The starting design is a helical minibinder of 65 residues, set against a bacterial MPN domain-containing protein. Every structure and outcome described here is a computed prediction, and nothing has been measured.

Target sequence: MDIRTYGPRERLAGEGSSALSDKELLTLILSPGTQKAPCDQLAGQVLETWGSIRKIPGRRPAELANIAGLGHAKACRILAALELGRRSLDPELTGAPLSTAIDVYERFKALGRDQTESFVAVSVNSRNKLKDWWVIARGWESGVNIMPRQVFQLLTKEGAGRVIFVHNHPSGDPTPSKTDLVFTKRLLAAAKILDIQVLDHVIVSHNDYASIRELPDSGLEFT

Starting binder sequence: MPKTYSEVIEAFLELGKKVKTKEDKLKLVDDFLKLLDDPAFKKLISEEKIELGRRRFQRVKKYVQ

Co-folded model of the target and the binder:
């Protein structure tokens, strides 16, 4: 083996994919380079443009193709690779439907072990199978750091028409607070105007869950 | 008789729609708590889900009160 040719491909083969940086992984995805730019320079520009690989999923190919030398084909290749990676870590994307609150709890129970409160939106298809999901806020406190407009800006941008909301209570008690119910009422009102179906709002904690849809006499109307 | 955890929850929700008074709601909750203690039913459902159900119905009981 010629040491001068020892690059990301050889490092992946000899040391495994986890040994490579984000830039090295993108370099492999973008290979071969173009006449105008080596693929490692293109990878660097992609990372610099948004600051993190985490910011790239969900973008349109045209946004990436604005990087000189990248083009539409390489932009699609990056987006496809990231989507395959996402699916490979979540085998339930094509799995059982999220038809009941316990289905949601089982899928998102890891959130219930977090020490930080997070608010999550989940998009499902007409058969209630998971399409996508997003952490809307971390360190969330009802009525303090998230507004309905932030939630629905994301949902409308992503084309989410059937949604389940999820958040955790680090205390271990999933009982909905009065503030949780008030916030849920606001979300339901906005969703109705936007023709977005909200199926439930599920609270998860350590080894327990609660469904706001299942509360008797709450006055809240879910789809 | 419900055979799964999800069927228990669905039955509770459907019967709950038909019940109007606080007293009848509390009785419904108590009936479902008794179901979770029924030995025949406990053979159908994992101990983890029995405990989840018990906690759920106790929370509903507090909410109705």
């Amino acid at each position: 083996m010629d040491i001068r040719t020892y690059g990301p491909r050889e490092r992946l083969a000899g040391e495994g994919s986890s040994a490579l940086s984000d830039k090295e992984l993108l370099t492999l995805i973008l290979s071969p380079g173009t006449q105008k730019a080596p693929c490692d320079q293109l990878a660097g520009q992609v990372l610099e443009t948004w600051g993190s690989i985490r910011k790239i999923p969900g973008r349109r190919p045209a946004e990436l193709a604005n990087i000189a030398g990248l083009g539409h084909a390489k932009a699609c290749r990056i987006l496809a690779a990231l989507e395959l990676g996402r699916r490979s870590l979540d085998p339930e994307l094509t799995g059982a439907p999220l038809s009941t609150a316990i289905d949601v709890y089982e899928r998102f129970k890891a959130l219930g072990r977090d020490q930080t409160e997070s608010f999550v939106a989940v998009s499902v298809n007409s058969r209630n199978k998971l399409k996508d999901w997003w952490v809307i806020a971390r360190g969330w406190e009802s009525g303090v750091n998230i507004m309905p407009r932030q939630v629905f800006q994301l949902l409308t941008k992503e084309g989410a028409g059937r949604v389940i909301f999820v958040h955790n209570h680090p205390s271990g008690d999933p009982t909905p607070s009065k503030t949780d119910l008030v916030f849920t009422k606001r979300l339901l009102a906005a969703a109705k105007i936007l023709d977005i179906q909200v199926l439930d709002h599920v609270i998860v904690s350590h080894n327990d869950y609660a469904s706001i849809r299942e509360l008797p006499d709450s006055g809240l109307e879910f789809t | 008789m419900p055979k799964t955890y999800s069927e228990v929850i669905e039955a509770f929700l459907e019967l709950g729609k038909k019940v109007k008074t606080k007293e009848d709601k509390l009785k419904l909750v108590d009936d479902f708590l008794k179901l979770l203690d029924d030995p025949a039913f406990k053979k159908l459902i994992s101990e983890e889900k029995i405990e989840l159900g018990r906690r759920r119905f106790q929370r509903v009981k507090k909410y109705v009160q």

The binder meets the target mainly through helix 4, which runs from target Ile102 past Asp208 and Tyr209 to Glu214 and the loop at Pro216. From helix 1, Tyr5 rests on target Ile102 and Tyr209, and Leu13 on target Glu214. Lys25 of helix 2 forms a salt bridge with target Asp217. All mutations are in the binder, and each mutant is compared with the parent sequence, the best design so far.

Problem: What does Arg55→Leu, in helix 4, do?

Solution: Predicted binding is sharply reduced, and Arg55 stays. The arginine lies against target Asp208, pairs with its charge and hydrogen bonds to the backbone of target Asn207. The mutant cannot be placed reliably, perhaps because leucine offers these polar groups no partner.

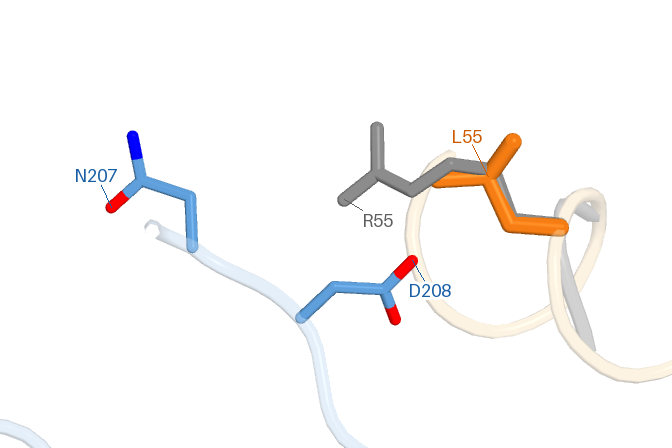
Arg55→Leu overlaid on the parent's pose near target Asn207 and Asp208, with the old side chain gray, the new one orange and target residues blue. Throughout, dashed lines are the polar contacts of just the one model drawn; the description keeps to bonds found in a majority of the models.

Problem: What follows from combining Tyr5→Asn in helix 1 with Arg59→Glu in helix 4?

Solution: Computed binding goes down, and neither is kept. In the parent sequence, Tyr5 touches target Ile102 and hydrogen bonds to Tyr209, while Arg59 reaches target Thr175, Asp208 and the Tyr209 backbone. The mutant's pose is uncertain. Glutamate may repel Asp208 and asparagine may cover too little surface, but the effects cannot be separated.

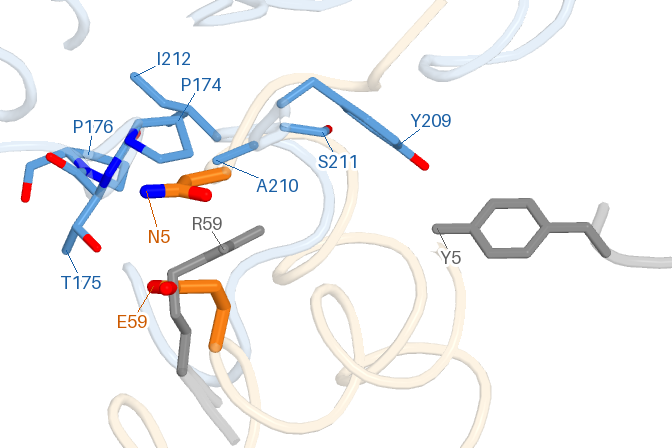
Arg59→Glu and Tyr5→Asn overlaid on the parent's pose, with target Thr175, Tyr209 and their neighbours.

Problem: How does Gly16→Tyr, in helix 1, fare?

Solution: Predicted affinity is much higher, and Tyr16 joins the parent sequence. Glycine has no lasting contact, whereas tyrosine lies against target Pro216 and Asp217 and hydrogen bonds to the aspartate. Aromatic rings stack well on proline, so this probably fills an unused patch. Elsewhere, binder Ile9 and Arg56 gain contacts with target Glu214, binder Glu48 pairs with target Lys109, and binder Arg55 loses its salt bridge.

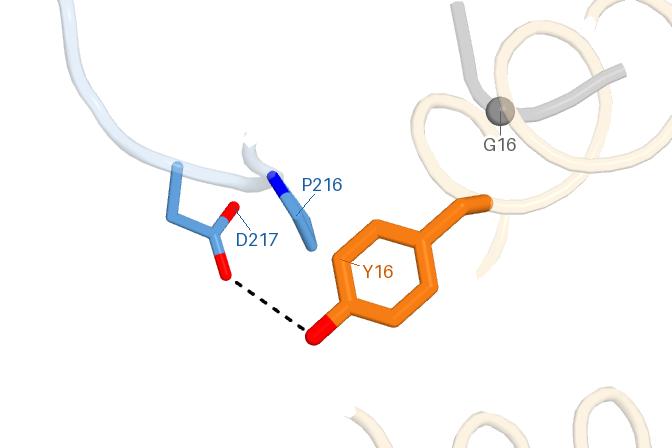
Gly16→Tyr beside target Pro216 and Asp217.

Problem: What is the effect of Arg59→Leu in helix 4?

Solution: Predicted binding is essentially unchanged, so Arg59 remains. Its salt bridge to target Asp208 and hydrogen bond to the Tyr209 backbone give way to leucine packing against target Thr175 and Leu215. Neighbours may compensate: binder Arg55 and Arg56 both pair with Asp208, and Arg56 trades its polar bonds to target Glu214 for the Tyr209 backbone.

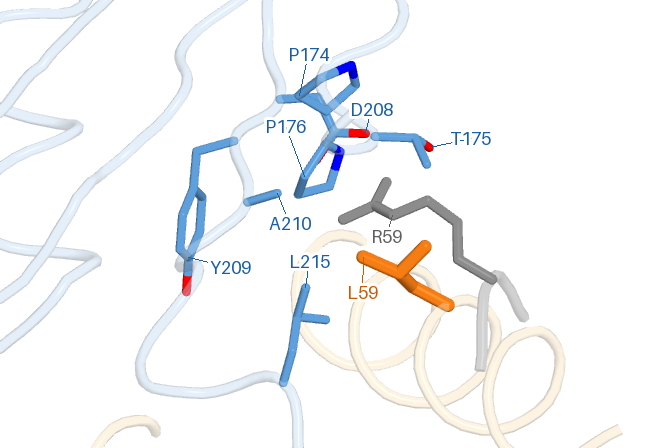
Arg59→Leu among target residues including Thr175, Asp208, Tyr209 and Leu215.

Problem: And Tyr5→Trp, back in helix 1?

Solution: This is expected to hurt, and it is dropped. Tryptophan still touches target Ile102 but loses tyrosine's packing and hydrogen bond with target Tyr209, while binder Leu52 slips off target Asp208. The larger ring may fit this space poorly.

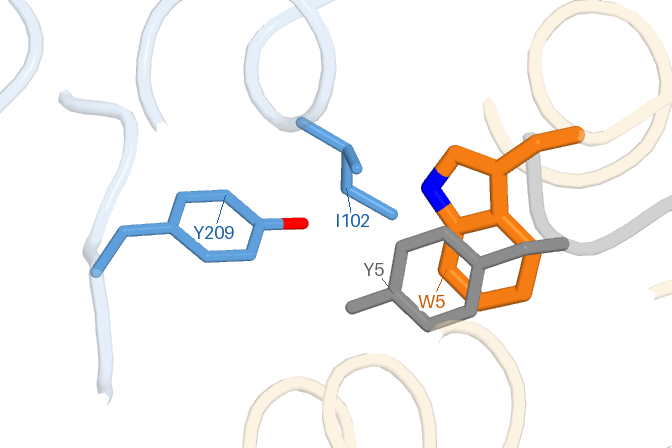
Tyr5→Trp with target Ile102 and Tyr209.

Problem: What happens with Glu48→Trp in helix 4?

Solution: Computed binding falls steeply, and Glu48 stays. Glutamate forms a salt bridge with target Lys109, though it sits near the like charge of target Glu106. Tryptophan instead leans on target Ile102 and Glu106, and binder Arg55 regains its salt bridge. These gains do not account for the result; a bulky ring may be awkward in such a charged patch.

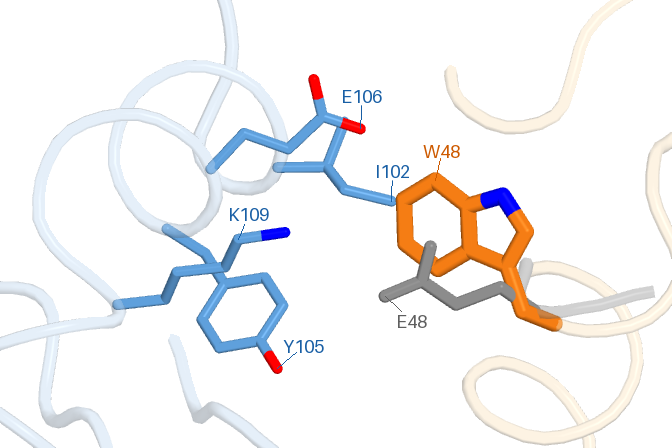
Glu48→Trp with target Ile102, Tyr105, Glu106 and Lys109.

Problem: How does the neighbouring mutation Lys49→Pro turn out?

Solution: It is computed to be highly unfavorable and is discarded. Lysine rests against target Ile102, while the mutant has no dependable placement. Proline lacks the backbone hydrogen that helical bonding uses, so it plausibly disturbs helix 4.

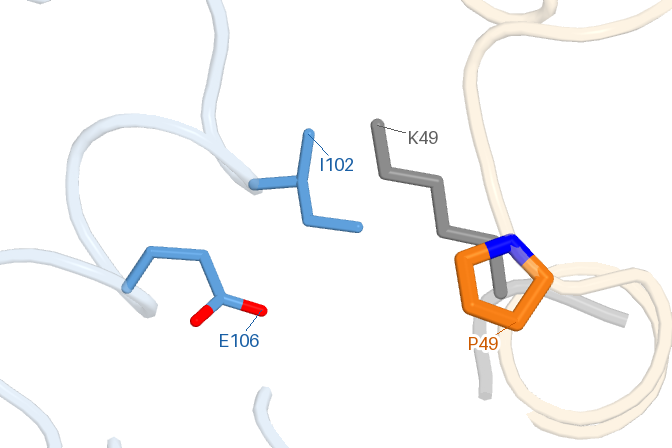
Lys49→Pro near target Ile102 and Glu106.

Problem: What about Glu48→Tyr?

Solution: Predicted affinity is lower, and the parent sequence stands. Tyrosine hydrogen bonds to target Glu106 but gives up the salt bridge with Lys109. The penalty is milder than for tryptophan, which would fit a cost that grows with ring size.

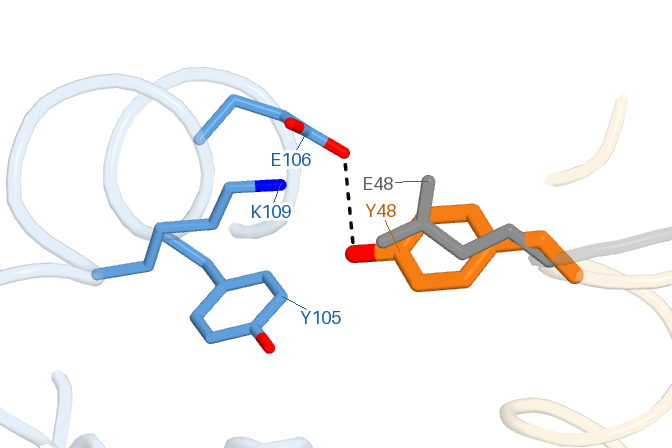
Glu48→Tyr with target Tyr105, Glu106 and Lys109.

Problem: Where does Leu13→Phe, in helix 1, lead?

Solution: Predicted binding is reduced, so Leu13 is retained. Both side chains touch target Glu214, but with phenylalanine, binder Ile9 leaves that residue, Arg56 loses its bond to the Glu214 backbone, and Tyr16 no longer packs against target Asp217. Although binder Arg55 and Arg56 gain contacts at target Asp208 and Tyr209, the ring seems to unsettle its neighbours.

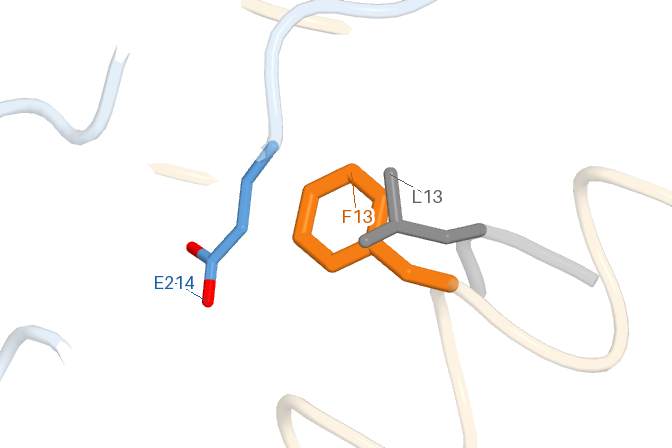
Leu13→Phe beside target Glu214.

Problem: What comes of Arg56→His in helix 4?

Solution: Computed binding goes up markedly, and His56 is carried forward. Arginine engages target Glu214 through packing, a salt bridge and a backbone hydrogen bond. Histidine keeps only the packing, while binder Arg59 settles against target Thr175. The contacts do not readily explain so large a gain, though a compact side chain may let the helix seat better.

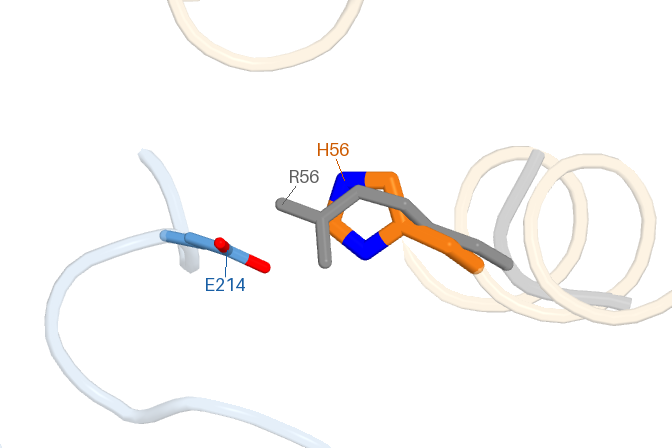
Arg56→His beside target Glu214.

Problem: What does Tyr5→Phe, which removes a hydroxyl, do?

Solution: Predicted affinity is about the same, and the mutation is not adopted. Phenylalanine keeps the contact with target Ile102 and loses the hydrogen bond to target Tyr209. That bond apparently matters little, which points to size as tryptophan's likelier difficulty.

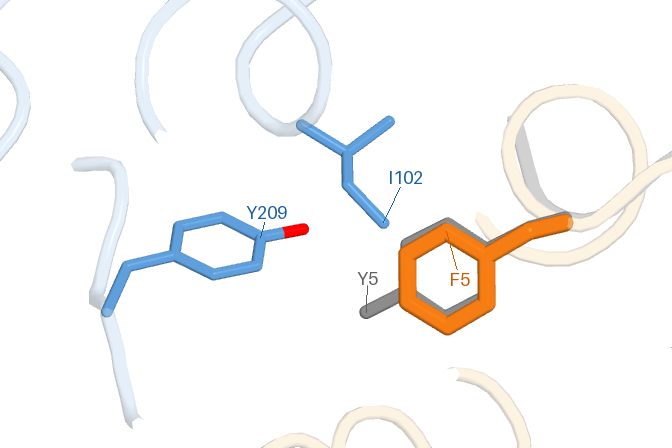
Tyr5→Phe with target Ile102 and Tyr209.

Problem: How do Tyr5→His in helix 1 and Tyr63→Met in helix 4 fare together?

Solution: Predicted binding is improved, and both enter the parent sequence. Like tyrosine, His5 touches target Ile102 and hydrogen bonds to Tyr209. Met63 takes over the contact with target Leu215, a natural partner for a flexible nonpolar chain. Binder Arg59 also gains a hydrogen bond to target Thr175, which may contribute, but neither mutation can be credited alone.

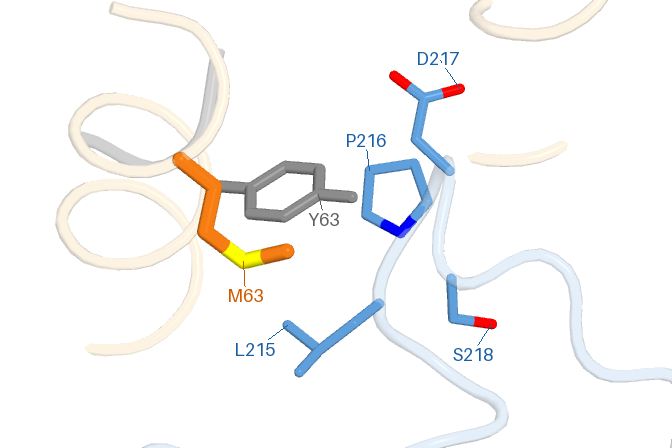
Tyr63→Met with target Leu215, Pro216, Asp217 and Ser218.

Problem: What results from Arg59→His together with Val60→Lys, both in helix 4?

Solution: The pair is expected to hurt badly and is rejected. In the parent sequence, Arg59 hydrogen bonds to target Thr175, lies against Thr175 and Ala210 and pairs with Asp208, while Val60 sits on target Pro216. The mutant has no trustworthy pose. Histidine may lack the reach, or lysine's charge may suit proline poorly; either or both could be responsible.

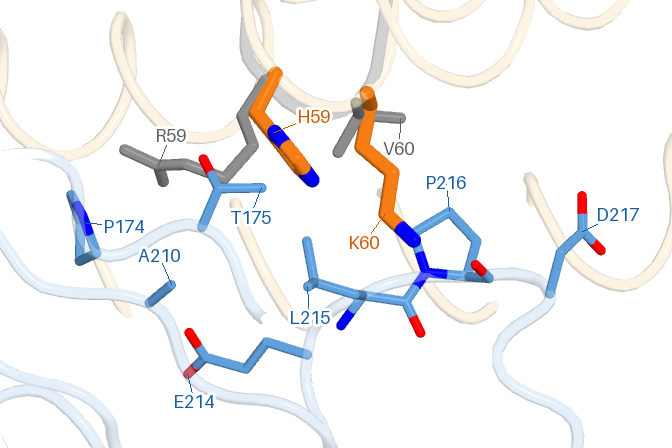
Arg59→His and Val60→Lys overlaid on the parent's pose, with target residues including Thr175, Ala210 and Pro216.

Problem: What is the effect of Glu10→Gln in helix 1?

Solution: Computed binding holds roughly steady, and Glu10 stays. Glutamate pairs with target Arg213 but lies near the negative charge of target Glu214, whereas glutamine makes no persistent contact. Losing attraction and repulsion together may cancel out.

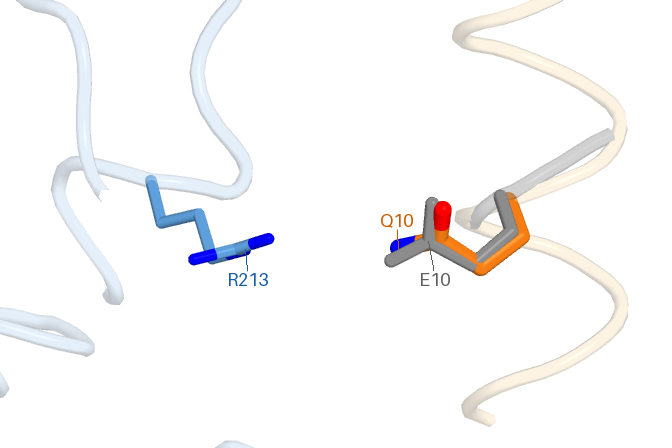
Glu10→Gln near target Arg213.

Problem: And Glu10→Trp at the same position?

Solution: It is computed to be about neutral and is not kept. Tryptophan exchanges the salt bridge to target Arg213 for packing against target Thr100 and a hydrogen bond to Glu214. This position seems to accept very different side chains.

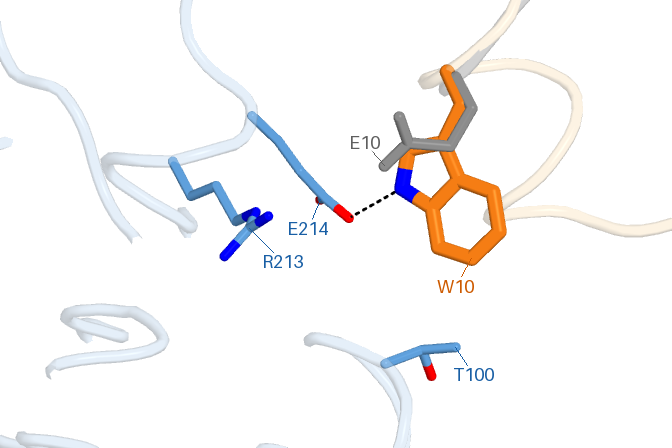
Glu10→Trp with target Thr100, Arg213 and Glu214.

Problem: How does Arg55→Asn, in helix 4, turn out?

Solution: Predicted binding is effectively unchanged, and Arg55 remains. Here arginine rests on target Asp208 without a salt bridge and hydrogen bonds to the Asn207 backbone. Asparagine also rests on Asp208 and hydrogen bonds to it instead. Set beside leucine, this suggests that hydrogen bonding matters more than charge, although the parent sequences differ.

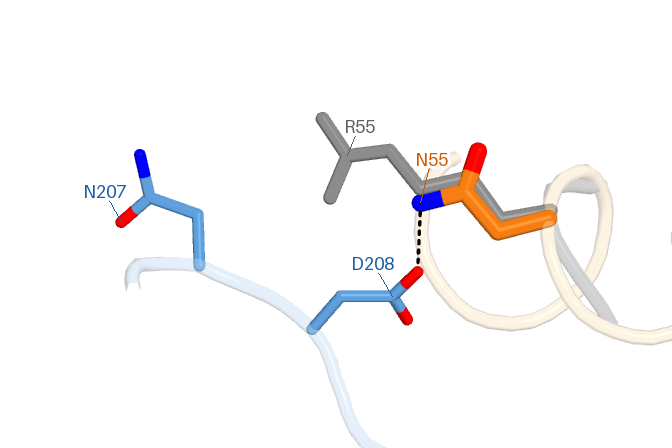
Arg55→Asn with target Asn207 and Asp208.

Problem: What does Glu48→Ala, in helix 4, do?

Solution: Predicted affinity hardly moves, so Glu48 is retained. Alanine makes no regular contact, removing both the salt bridge to target Lys109 and the like charge near Glu106. The bridge appears dispensable, so the aromatic mutants here probably suffer from their added bulk.

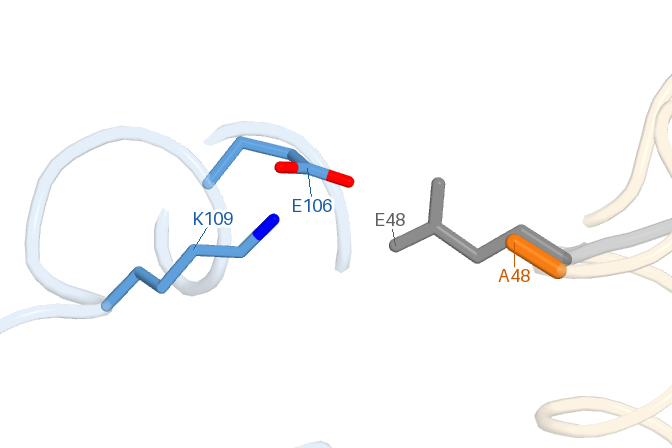
Glu48→Ala near target Glu106 and Lys109.

The best design carries Tyr5→His, Gly16→Tyr, Arg56→His and Tyr63→Met. Its predicted binding is greatly improved over the start, and its interface is modelled with confidence.

Final binder sequence: MPKTHSEVIEAFLELYKKVKTKEDKLKLVDDFLKLLDDPAFKKLISEEKIELGRRHFQRVKKMVQ

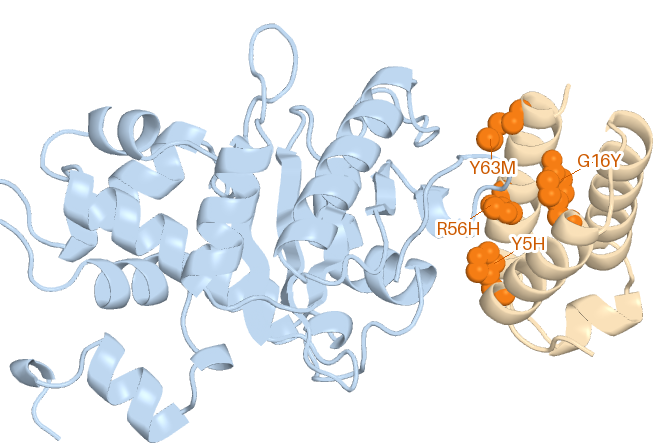
The final complex, with the target pale blue, the binder pale orange and side chains that differ from the start as orange spheres.

The predictions favor a binder that covers the target's stretch from Glu214 to Asp217 with well-fitted side chains. The clearest gains come from binder Tyr16 against target Pro216 and Asp217, and from the compact His56 against target Glu214. Binder Leu13, Val60 and Met63 supply nonpolar packing around them.

Near target Asp208 and Thr175, the predictions favor a hydrogen-bonding side chain at binder position 55 and either arginine or leucine at 59. Beside target Ile102, position 5 suits a single aromatic ring. Position 10 is tolerant, and 48 accepts glutamate or alanine.

In the binder, the predictions argue against tryptophan at 5, phenylalanine at 13, large rings at 48, proline at 49 and leucine at 55. Asn5 with Glu59, and His59 with Lys60, are disfavored as pairs. Although this target surface carries many charges, fit appears to count for more than keeping any particular salt bridge.